Designing an antibody Fv against a phage HNH domain protein

The site on this target, an HNHc domain containing protein from an uncultured Caudovirales phage, posed a problem of mixed chemistry. Its helices placed charged side chains beside aliphatic ones, and the adjoining loop offered cysteines, a proline, an aromatic ring and backbone groups. A binder had to cover the greasy parts without stranding polar groups away from water. All effects on binding described here, like the structures behind them, were computed rather than measured.

Target sequence: MTDKSDMIIKLRLEGKTYIEIQELTGASKGTISHHVGKGQKDKTRERRIRYRKDIKEHIRDVKECNPCVDCGKFFNYYVMQFDHLPQFEKKFNLARFHSHTLDLDIVNEEISKCDLVCANCHAERTHIRRIELEGNSDEIPDDELK

Starting Fv: VH: QVQLQESGAEVMKPGASVKISCKATGYFFNLFYMEWMKQRPGGGLEYIGEINPQSGRTYYNEKFKGKATFTADTSSNTAYMQLSSLTSEDSAVYYCARRASSFLYWGQGTTLTVSS VL: DIELTQSPATLSVTPGDSVSLSCRASQSVNNNLHWYQQKSHEPPRLLIKYASLRASGIPSRFSGSGSGTDFTLSINSVETEDFGMYFCGQLTSRLLTFGGGTKLEIK

Structure prediction before any mutation:
């Protein structure tokens, strides 16, 4: 087991070509093919499943081990939500991280752009931001009722 | 594995200030609050408060406002607690900790002795 | 804020005795109440999580019961290694709360 083998596999799953992987890792074409080439499909699939599982468990841990920033209470992972802060550029949706990356460091960078809030507090934040953009409106926009 | 290494024992005079450090390894430091506790000899555990290392946001138990000040350095993965205007009532073991879903990861403790 | 009140403050017993320690919460914490053992010069060690579930490696002589506001830690046939401090704690709020502790000491 090596860190290089995991890096090669993650880069390939992210869509990098063999040439790009060689440039990023220093690995030979033969080494790259050994890990991700034809005949390695079952192992690559198992590794992808494991990477996704590990990242999901990490995200749940972050959600359950930290309080809601607004109310200070702790909730199970399925109540807690990441609220991207407007001063940071959003790169991807954390709920669908696997469409963007299997690298935990990239996931953690995206998490760091967010406040962690419970669903109720997140809804309150969303409403306040809409009022500030539209001025003082009594009408509730339809997308807030969904 | 999660590890929290606190700075060594301190002996201080009344009226001084002390800064206790807590270096974290084995997890992503900026993504989890750091907790601080006080335990006097033979006594129970008192919660002092917490810091979010990413944002710098702090929460202090009312009893410790003005006594404790938290900071964090995400470049060194180290949290700090400063205790000011020390008195003999501040003599205690101080723990840093990180929450898990059902328990805490504890530092080894820093013994502070304030001698008159 | 949630307050945890432990009783008694001290239990003096002989090895082989069975004891029960009480923890009362000022408001319901459901089953989110955990028990810790602390020996001299050591951080607390998790004994019971979620009121009744033994942590990994904890002997079966330790058991927990209760829910809501009233909780009990029981030790059947106390062994010499069991003497020390016992705390209840809850982690469901921003303010972490521990009971004042029960000292289990040799008679």
């Amino acid at each position: 087991m090596t860190d290089k083998s995991d890096m090669i596999i993650k880069l390939r799953l992210e869509g990098k070509t063999y040439i790009e992987i060689q440039e990023l890792t220093g690995a030979s074409k033969g080494t790259i093919s050994h890990h991700v080439g034809k005949g390695q499909k079952d192992k690559t699939r198992e590794r992808r499943i494991r990477y996704r599982k590990d990242i999901k468990e990490h995200i749940r841990d972050v959600k359950e081990c930290n309080p809601c920033v607004d109310c200070g209470k702790f909730f199970n992972y399925y109540v807690m939500q990441f609220d991207h802060l407007p001063q940071f550029e959003k790169k991807f949706n954390l709920a669908r991280f696997h469409s963007h990356t299997l690298d935990l460091d990239i996931v953690n960078e995206e998490i760091s752009k967010c406040d962690l809030v419970c669903a109720n507090c997140h809804a309150e934040r969303t409403h306040i931001r809409r009022i500030e953009l539209e001025g003082n409106s009594d009408e509730i926009p339809d997308d807030e009722l969904k | 594995q999660v590890q929290l290494q606190e700075s060594g024992a301190e002996v201080m005079k009344p009226g001084a200030s002390v800064k206790i450090s807590c270096k974290a390894t084995g997890y992503f430091f900026n993504l989890f609050y750091m907790e601080w506790m006080k335990q006097r000899p033979g006594g129970g555990l008192e919660y002092i408060g917490e810091i979010n290392p990413q944002s710098g946001r702090t929460y202090y138990n009312e009893k410790f406002k003005g006594k404790a000040t938290f900071t964090a350095d995400t470049s060194s993965n180290t949290a700090y607690m400063q205790l000011s205007s020390l008195t003999s009532e501040d003599s205690a073991v101080y723990y840093c900790a990180r929450r898990a879903s059902s328990f805490l990861y504890w530092g080894q403790g820093t013994t502070l002795t304030v001698s008159s | 804020d949630i307050e945890l009140t432990q009783s008694p403050a001290t239990l003096s017993v002989t090895p082989g005795d069975s004891v029960s320690l009480s923890c009362r919460a000022s408001q319901s914490v459901n089953n989110n109440l955990h028990w810790y053992q602390q020996k001299s010069h050591e951080p607390p060690r998790l004994l019971i999580k979620y009121a009744s579930l033994r942590a990994s490696g904890i002997p079966s002589r330790f058991s927990g019961s209760g829910s809501g506001t009233d909780f009990t830690l029981s030790i059947n046939s106390v062994e010499t290694e069991d003497f020390g401090m016992y705390f209840c704690g809850q982690l469901t709020s921003r303010l972490l709360t521990f009971g004042g502790g029960t000292k289990l000491e040799i008679k």

Numbering runs sequentially along each chain, not by an antibody scheme. Binder residues carry VH or VL, and residues without a chain label are the target's.

Mutant 1. Looking at VH Y33→R, VH R98→L and VL R94→N together, the predicted binding verdict was strongly unfavorable. In the starting design, VH Y33 in CDR-H1 lay against target N66 and P67, VH R98 in CDR-H3 formed a salt bridge with D61, and VL R94 in CDR-L3 touched P67 and hydrogen-bonded to the C68 backbone. The mutant could not be placed reliably, so its contacts were unknown and no single mutation could be blamed. The starting design remained the current lead.

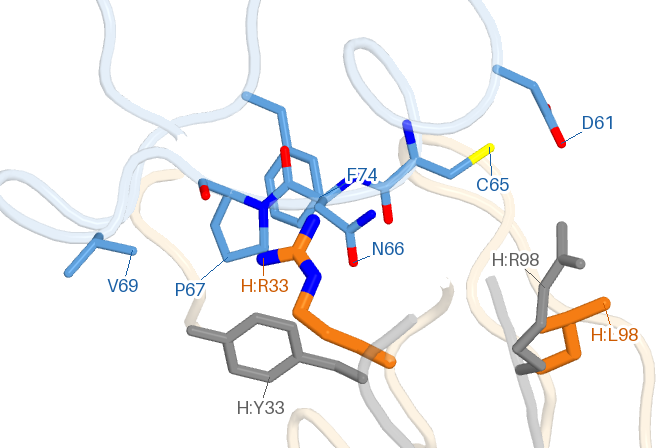
VH Y33→R and VH R98→L laid onto the earlier pose near target D61, N66 and P67, with old side chains gray, new ones orange and target residues blue. In every panel, a dashed line is a polar contact in that particular model; the text counts only contacts that most of the models share.

Mutant 2. For VH S101→R, the predicted consequence was better binding. The CDR-H3 serine had only grazed target C65, whereas arginine formed salt bridges with D61 and E64 and lay along E64. A long cationic side chain probably suited this acidic helix face, enough to outweigh the loss of the VH R98 bridge to D61 and the VL R94 contact with P67. This mutant became the current lead.

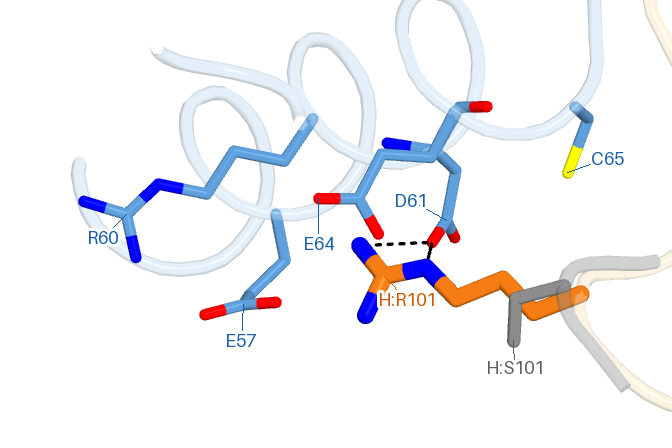
VH S101→R with target E57, R60, D61, E64 and C65.

Mutant 3. Modeling suggested that, with VH Q54→T and VL S93→Y, the binder lost much of its affinity. The shorter threonine in CDR-H2 gave up the contact with target S112, while the tyrosine reached K73 where serine had merely brushed F74. Elsewhere, VH R101 traded its D61 salt bridge for a hydrogen bond to N76, and VH Y33 stopped resting against N66. New contacts from VH L31 to V62 and VL R94 to G72 apparently did not compensate, and both mutations were dropped.

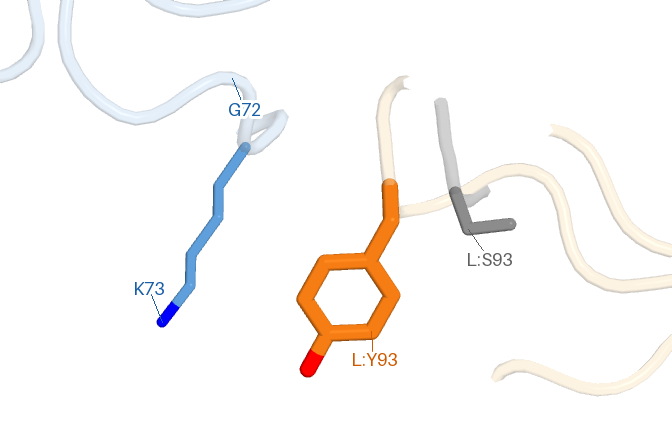
VL S93→Y with target G72 and K73.

Mutant 4. Introduced into the current lead, VH L104→S was a large setback for predicted binding. Neither residue made steady contact with the target, yet VH R101 again exchanged its D61 salt bridge for a hydrogen bond to N76. The leucine may have supported the shape of CDR-H3 from behind, though direct contacts could not explain the result. Leucine stayed.

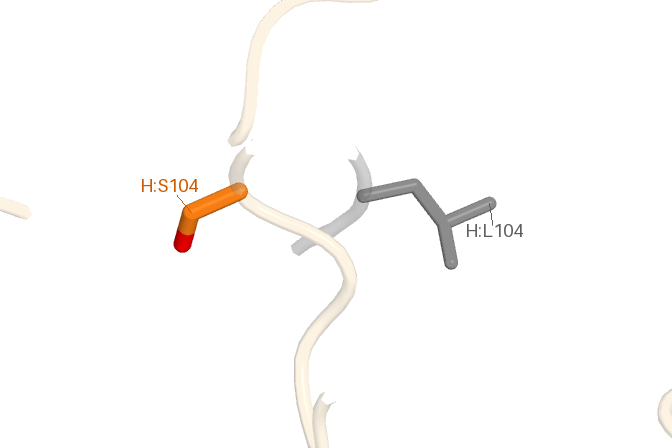
VH L104→S, with no target residue near enough to be drawn.

Mutant 5. The model suggested that VH F32→Y with VH Y33→W left affinity higher than before. VH F32 had touched target H58, V62 and C65; the tyrosine covered D61, V62 and C65 and hydrogen-bonded to D61. The tryptophan preserved its predecessor's backbone hydrogen bond to N66 and its fit against N66 and P67, while VL R94 gained hydrogen bonds to the backbone of C68 and G72. Keeping aromatic cover while giving a carboxylate a partner was a plausible benefit, although neither mutation was tested alone. Both entered the current lead.

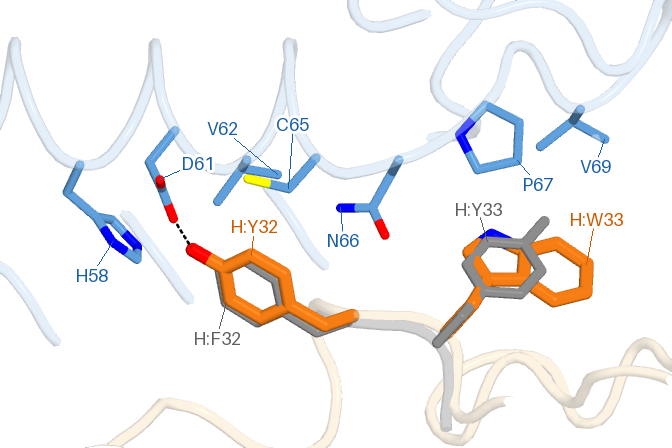
VH F32→Y and VH Y33→W with target D61, V62, C65, N66 and P67.

Mutant 6. The VH F28→Y variant kept about the same predicted affinity. Either ring, in CDR-H1, sat against target H58, L104 and N108, and the hydroxyl added a hydrogen bond to D105. That bond may have been worth little more than the bonds to water it replaced. The current lead kept phenylalanine.

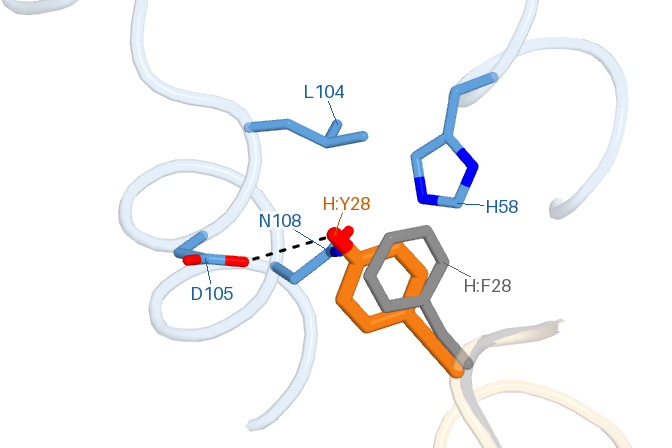
VH F28→Y with target H58, L104, D105 and N108.

Mutant 7. For VH Y32→F, VH R57→V and VL S93→G, the computed verdict was strongly unfavorable. Removing the tyrosine hydroxyl removed its hydrogen bond to target D61. VH R57 in CDR-H2 had lain against V69 and paired with D115, despite the like charge of R125 nearby, and valine made no lasting contact. The glycine still skimmed F74. VH Q54 also lost S112 and VL R94 lost its G72 backbone bond, so the damage may have been spread out, with a new salt bridge from VH R101 to E57 too little to repair it. Nothing was carried forward.

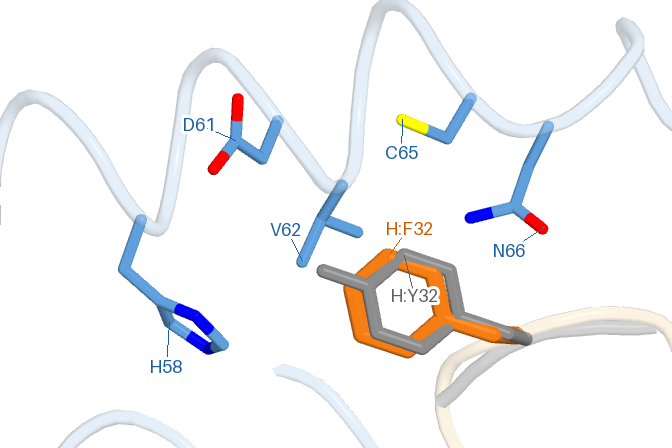
VH Y32→F with target H58, D61, V62 and C65.

Mutant 8. With VH F28→M, VH L31→T and VL S93→W, predicted binding worsened sharply. The mutations replaced the ring beside target H58, L104 and N108, shortened the leucine that met N108 and I111, and added bulk near G72 and F74. No trustworthy arrangement of the complex emerged, so lost packing could not be told apart from crowding. The current lead stood.

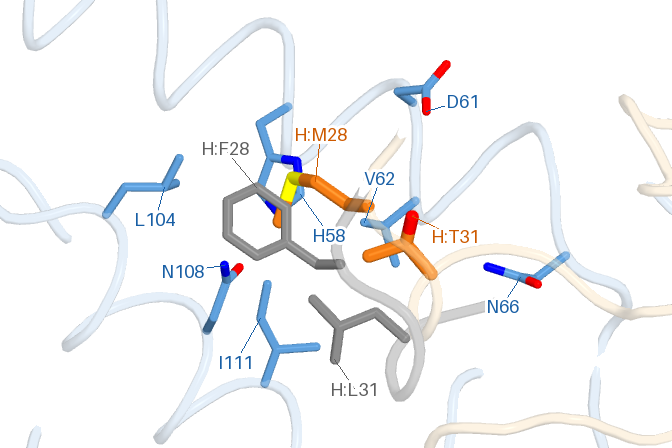
VH L31→T and VH F28→M laid onto the earlier pose near target H58, L104, N108 and I111.

Mutant 9. Modeling suggested that, upon VH Y32→F, VH R57→Q and VL T92→S, the binder lost affinity. Phenylalanine again covered target V62 and C65 without bonding to D61. Glutamine only brushed V69 and lacked the charge to pair with D115, while the serine, like the threonine, scarcely reached F74. VH R101 gained a bridge to E57, but VL R94 lost its bonds to C68 and G72. Together with mutant 7, this hinted that VH Y32, VH R57 or both mattered, and the mutations were discarded.

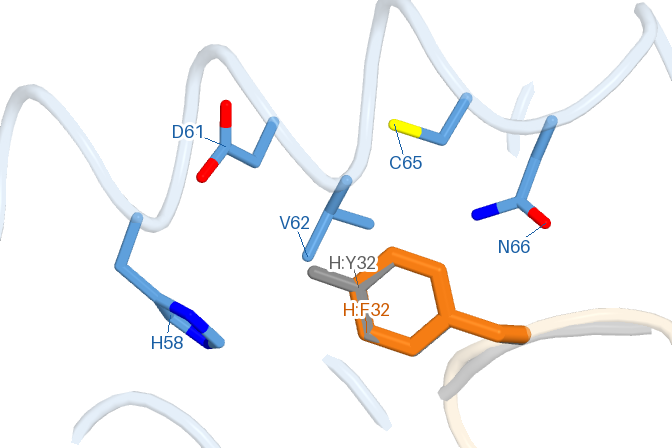
VH Y32→F with target D61, V62, C65 and N66.

Mutant 10. Introduced together, VH R101→F and VL R94→Y were a major setback for modeled binding. In the current lead, VH R101 paired with target E64 and hydrogen-bonded to N76, while VL R94 held the loop backbone at C68 and G72. Phenylalanine could supply neither the charge nor the side-chain hydrogen bond, which was one likely cost, but the mutant's placement was too uncertain to show what either ring did. Both arginines stayed.

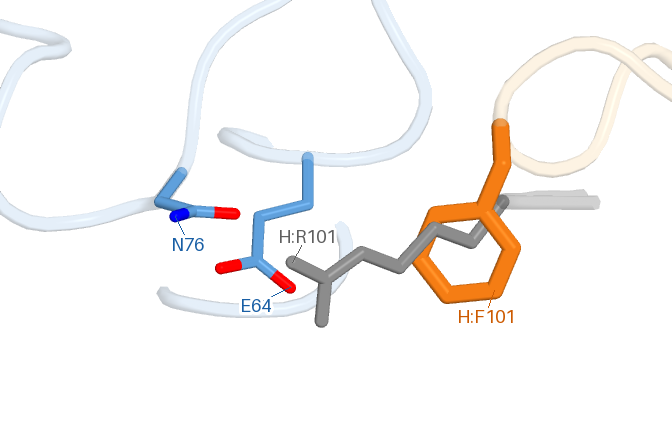
VH R101→F laid onto the earlier pose near target E64 and N76.

Mutant 11. The model suggested that VH F28→L, VH R57→Y and VL R94→Q left affinity far lower than before. The ring beside target H58 and L104 became aliphatic, and the arginines facing D115 and the C68 to G72 stretch became neutral. Losing those arginines could have been responsible, but without a dependable complex that remained a guess. The current lead was unchanged.

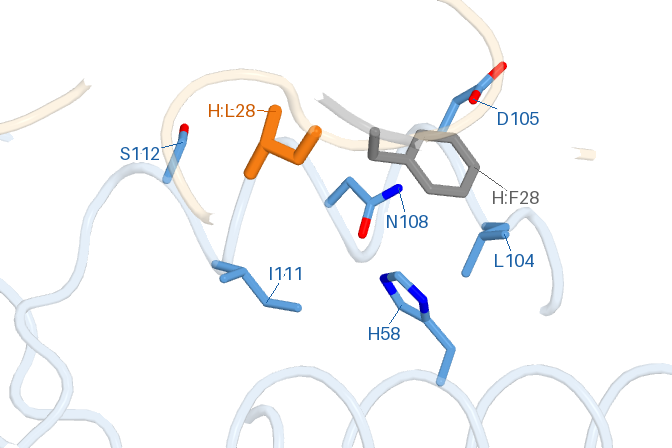
VH F28→L with target H58, L104, D105 and N108.

Mutant 12. The variant carrying VH Y32→D and VL S93→Q lost a great deal of predicted affinity. Its binding geometry was unresolved. In the earlier arrangement, aspartate would have put a negative charge beside target D61 and uncovered V62 and C65. That seemed a likelier cause than replacing a serine at the fringe of G72 and F74, although the two were not separated. Neither mutation was kept.

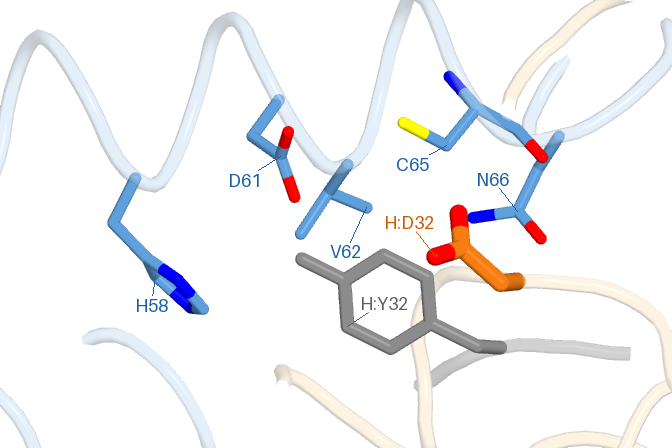
VH Y32→D laid onto the earlier pose near target D61, V62 and C65.

Mutant 13. Looking at VH L31→P, VH R98→I and VL R94→G, the predicted verdict was heavily unfavorable. VH L31 had made a backbone hydrogen bond to target N66, VH R98 was once more paired with D61 in the current lead, and VL R94 bonded to C68 and G72. Proline might have distorted CDR-H1, isoleucine removed a charge, and glycine might have loosened CDR-L3. The model gave no reliable placement to check these ideas against, and the mutant was set aside.

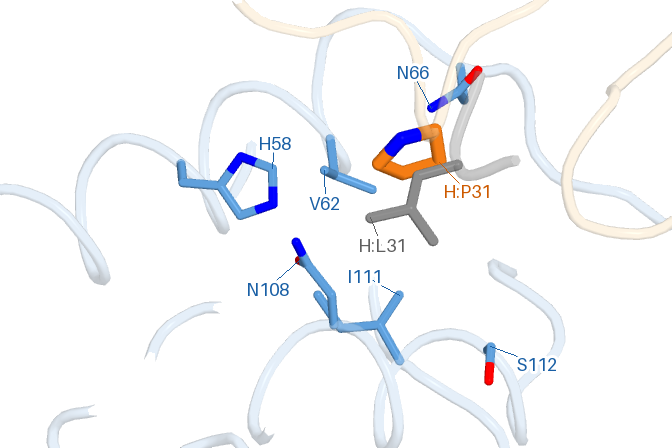
VH L31→P laid onto the earlier pose near target V62, N66, N108 and I111.

Mutant 14. For VH L31→Q alone, the computed consequence was much weaker binding. Glutamine kept the backbone bond to target N66, still lay against N108 and I111, and even added a hydrogen bond to the N108 backbone. The contacts therefore did not explain the loss. Perhaps burying a polar amide beside I111 cost more in desolvation than the new bond returned. Leucine was retained.

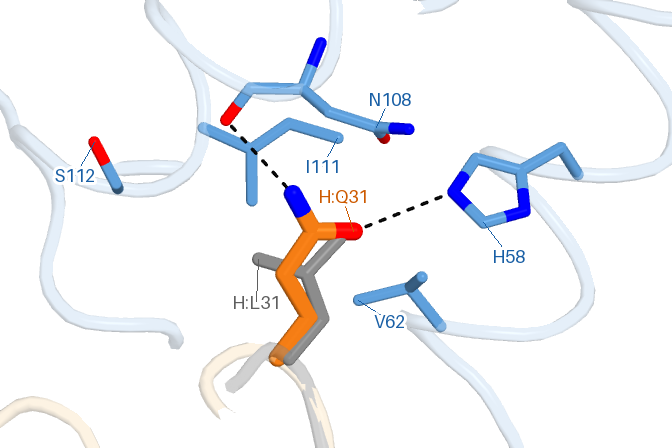
VH L31→Q with target V62, N108, I111 and S112.

Mutant 15. Modeling suggested that VH N30→Y, VH R98→F and VL R94→L cost the binder much of its affinity. VH N30 had only glanced off target S112, but the arginines had engaged D61 and the backbone of C68 and G72. Hydrophobic replacements were presumably poor partners for those polar groups, though the new contacts could not be determined. The current lead remained.

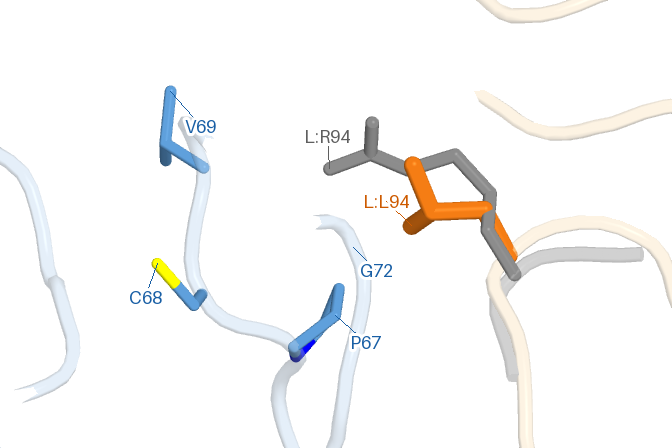
VL R94→L with target P67, C68, V69 and G72.

Mutant 16. Introduced into the current lead, VH W33→L, VH R98→Y and VH R99→Y were a severe setback for predicted binding. Leucine still met target P67 but lost both the packing and the backbone bond at N66. VH Y98 made no steady contact where arginine had paired with D61. VH Y99 kept the arginine's contact with F74 and added C65, which apparently could not offset those losses. None was adopted.

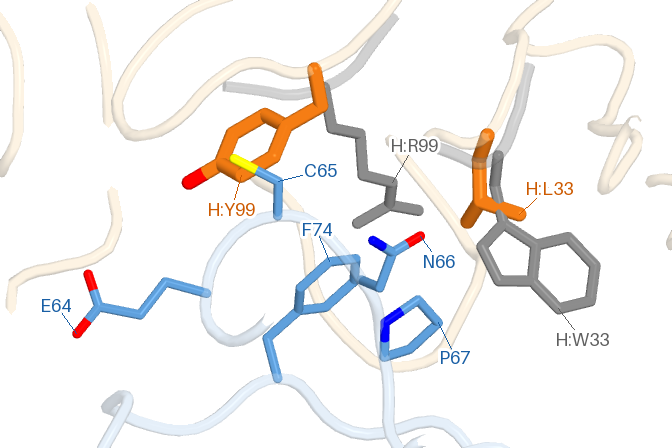
VH W33→L and VH R99→Y with target C65, N66, P67 and F74.

Mutant 17. The model suggested that VH F28→V, VH A100→G and VH F103→D left affinity higher than before. Valine retained contact with target N108 but gave up H58 and L104. In CDR-H3, the glycine grazed C65 as alanine had, and neither VH F103 nor VH D103 steadily touched the target. The contacts offered no explanation for the gain; a change in loop conformation was possible, but no one mutation could be credited. This mutant became the current lead.

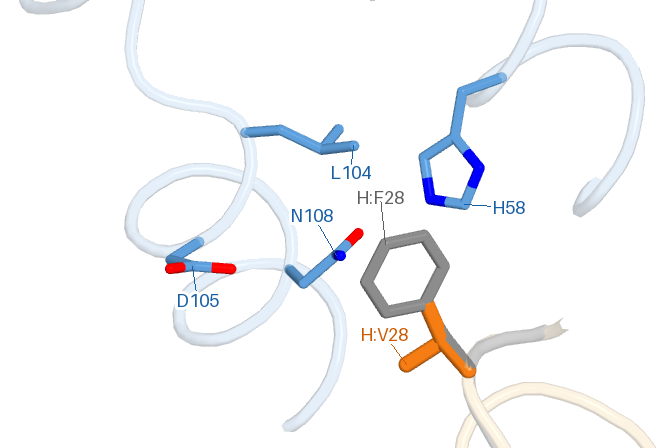
VH F28→V with target H58, L104, D105 and N108.

Mutant 17 was the best design overall, predicted to bind far better than the start and with a confidently modeled interface. It carried VH F28→V, VH F32→Y, VH Y33→W, VH A100→G, VH S101→R and VH F103→D, with VL unchanged.

Final Fv: VH: QVQLQESGAEVMKPGASVKISCKATGYVFNLYWMEWMKQRPGGGLEYIGEINPQSGRTYYNEKFKGKATFTADTSSNTAYMQLSSLTSEDSAVYYCARRGRSDLYWGQGTTLTVSS VL: DIELTQSPATLSVTPGDSVSLSCRASQSVNNNLHWYQQKSHEPPRLLIKYASLRASGIPSRFSGSGSGTDFTLSINSVETEDFGMYFCGQLTSRLLTFGGGTKLEIK

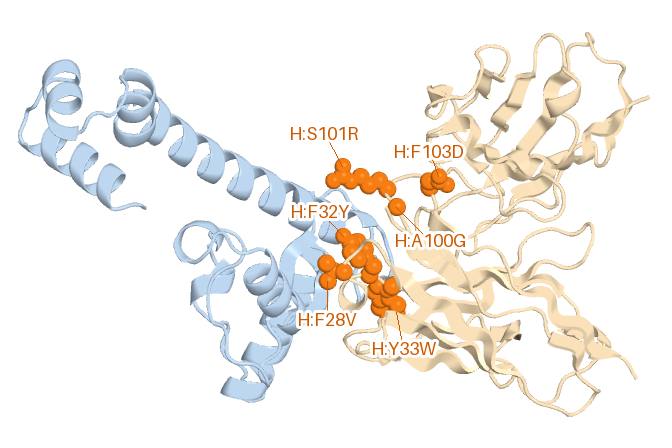
The whole final complex, with the target pale blue, the binder pale orange and side chains that differ from the start as orange spheres.

For this target, the predictions favored a hydrophobic and aromatic CDR-H1. That meant leucine at VH 31 against target V62, N108, I111 and S112, tyrosine at VH 32 to cover V62 and C65 while bonding to D61, and a large aromatic at VH 33 over N66 and P67. VH 28 was more forgiving, accepting tyrosine or, alongside other mutations, valine.

Around that center, the predictions favored long side chains able to bond with acids and backbone groups. Arginine at VH 101, facing E64, had the cleanest support. Arginines at VH 98 for D61, VH 57 for D115 and VL 94 for the C68 to G72 backbone, like glutamine at VH 54 for S112, were replaced only in combined mutants, so their individual worth was less certain. The models argued against stripping those arginines, putting a polar residue at VH 31 or an acid at VH 32, and swapping VH L104 for serine, even though it made no steady contact with the target.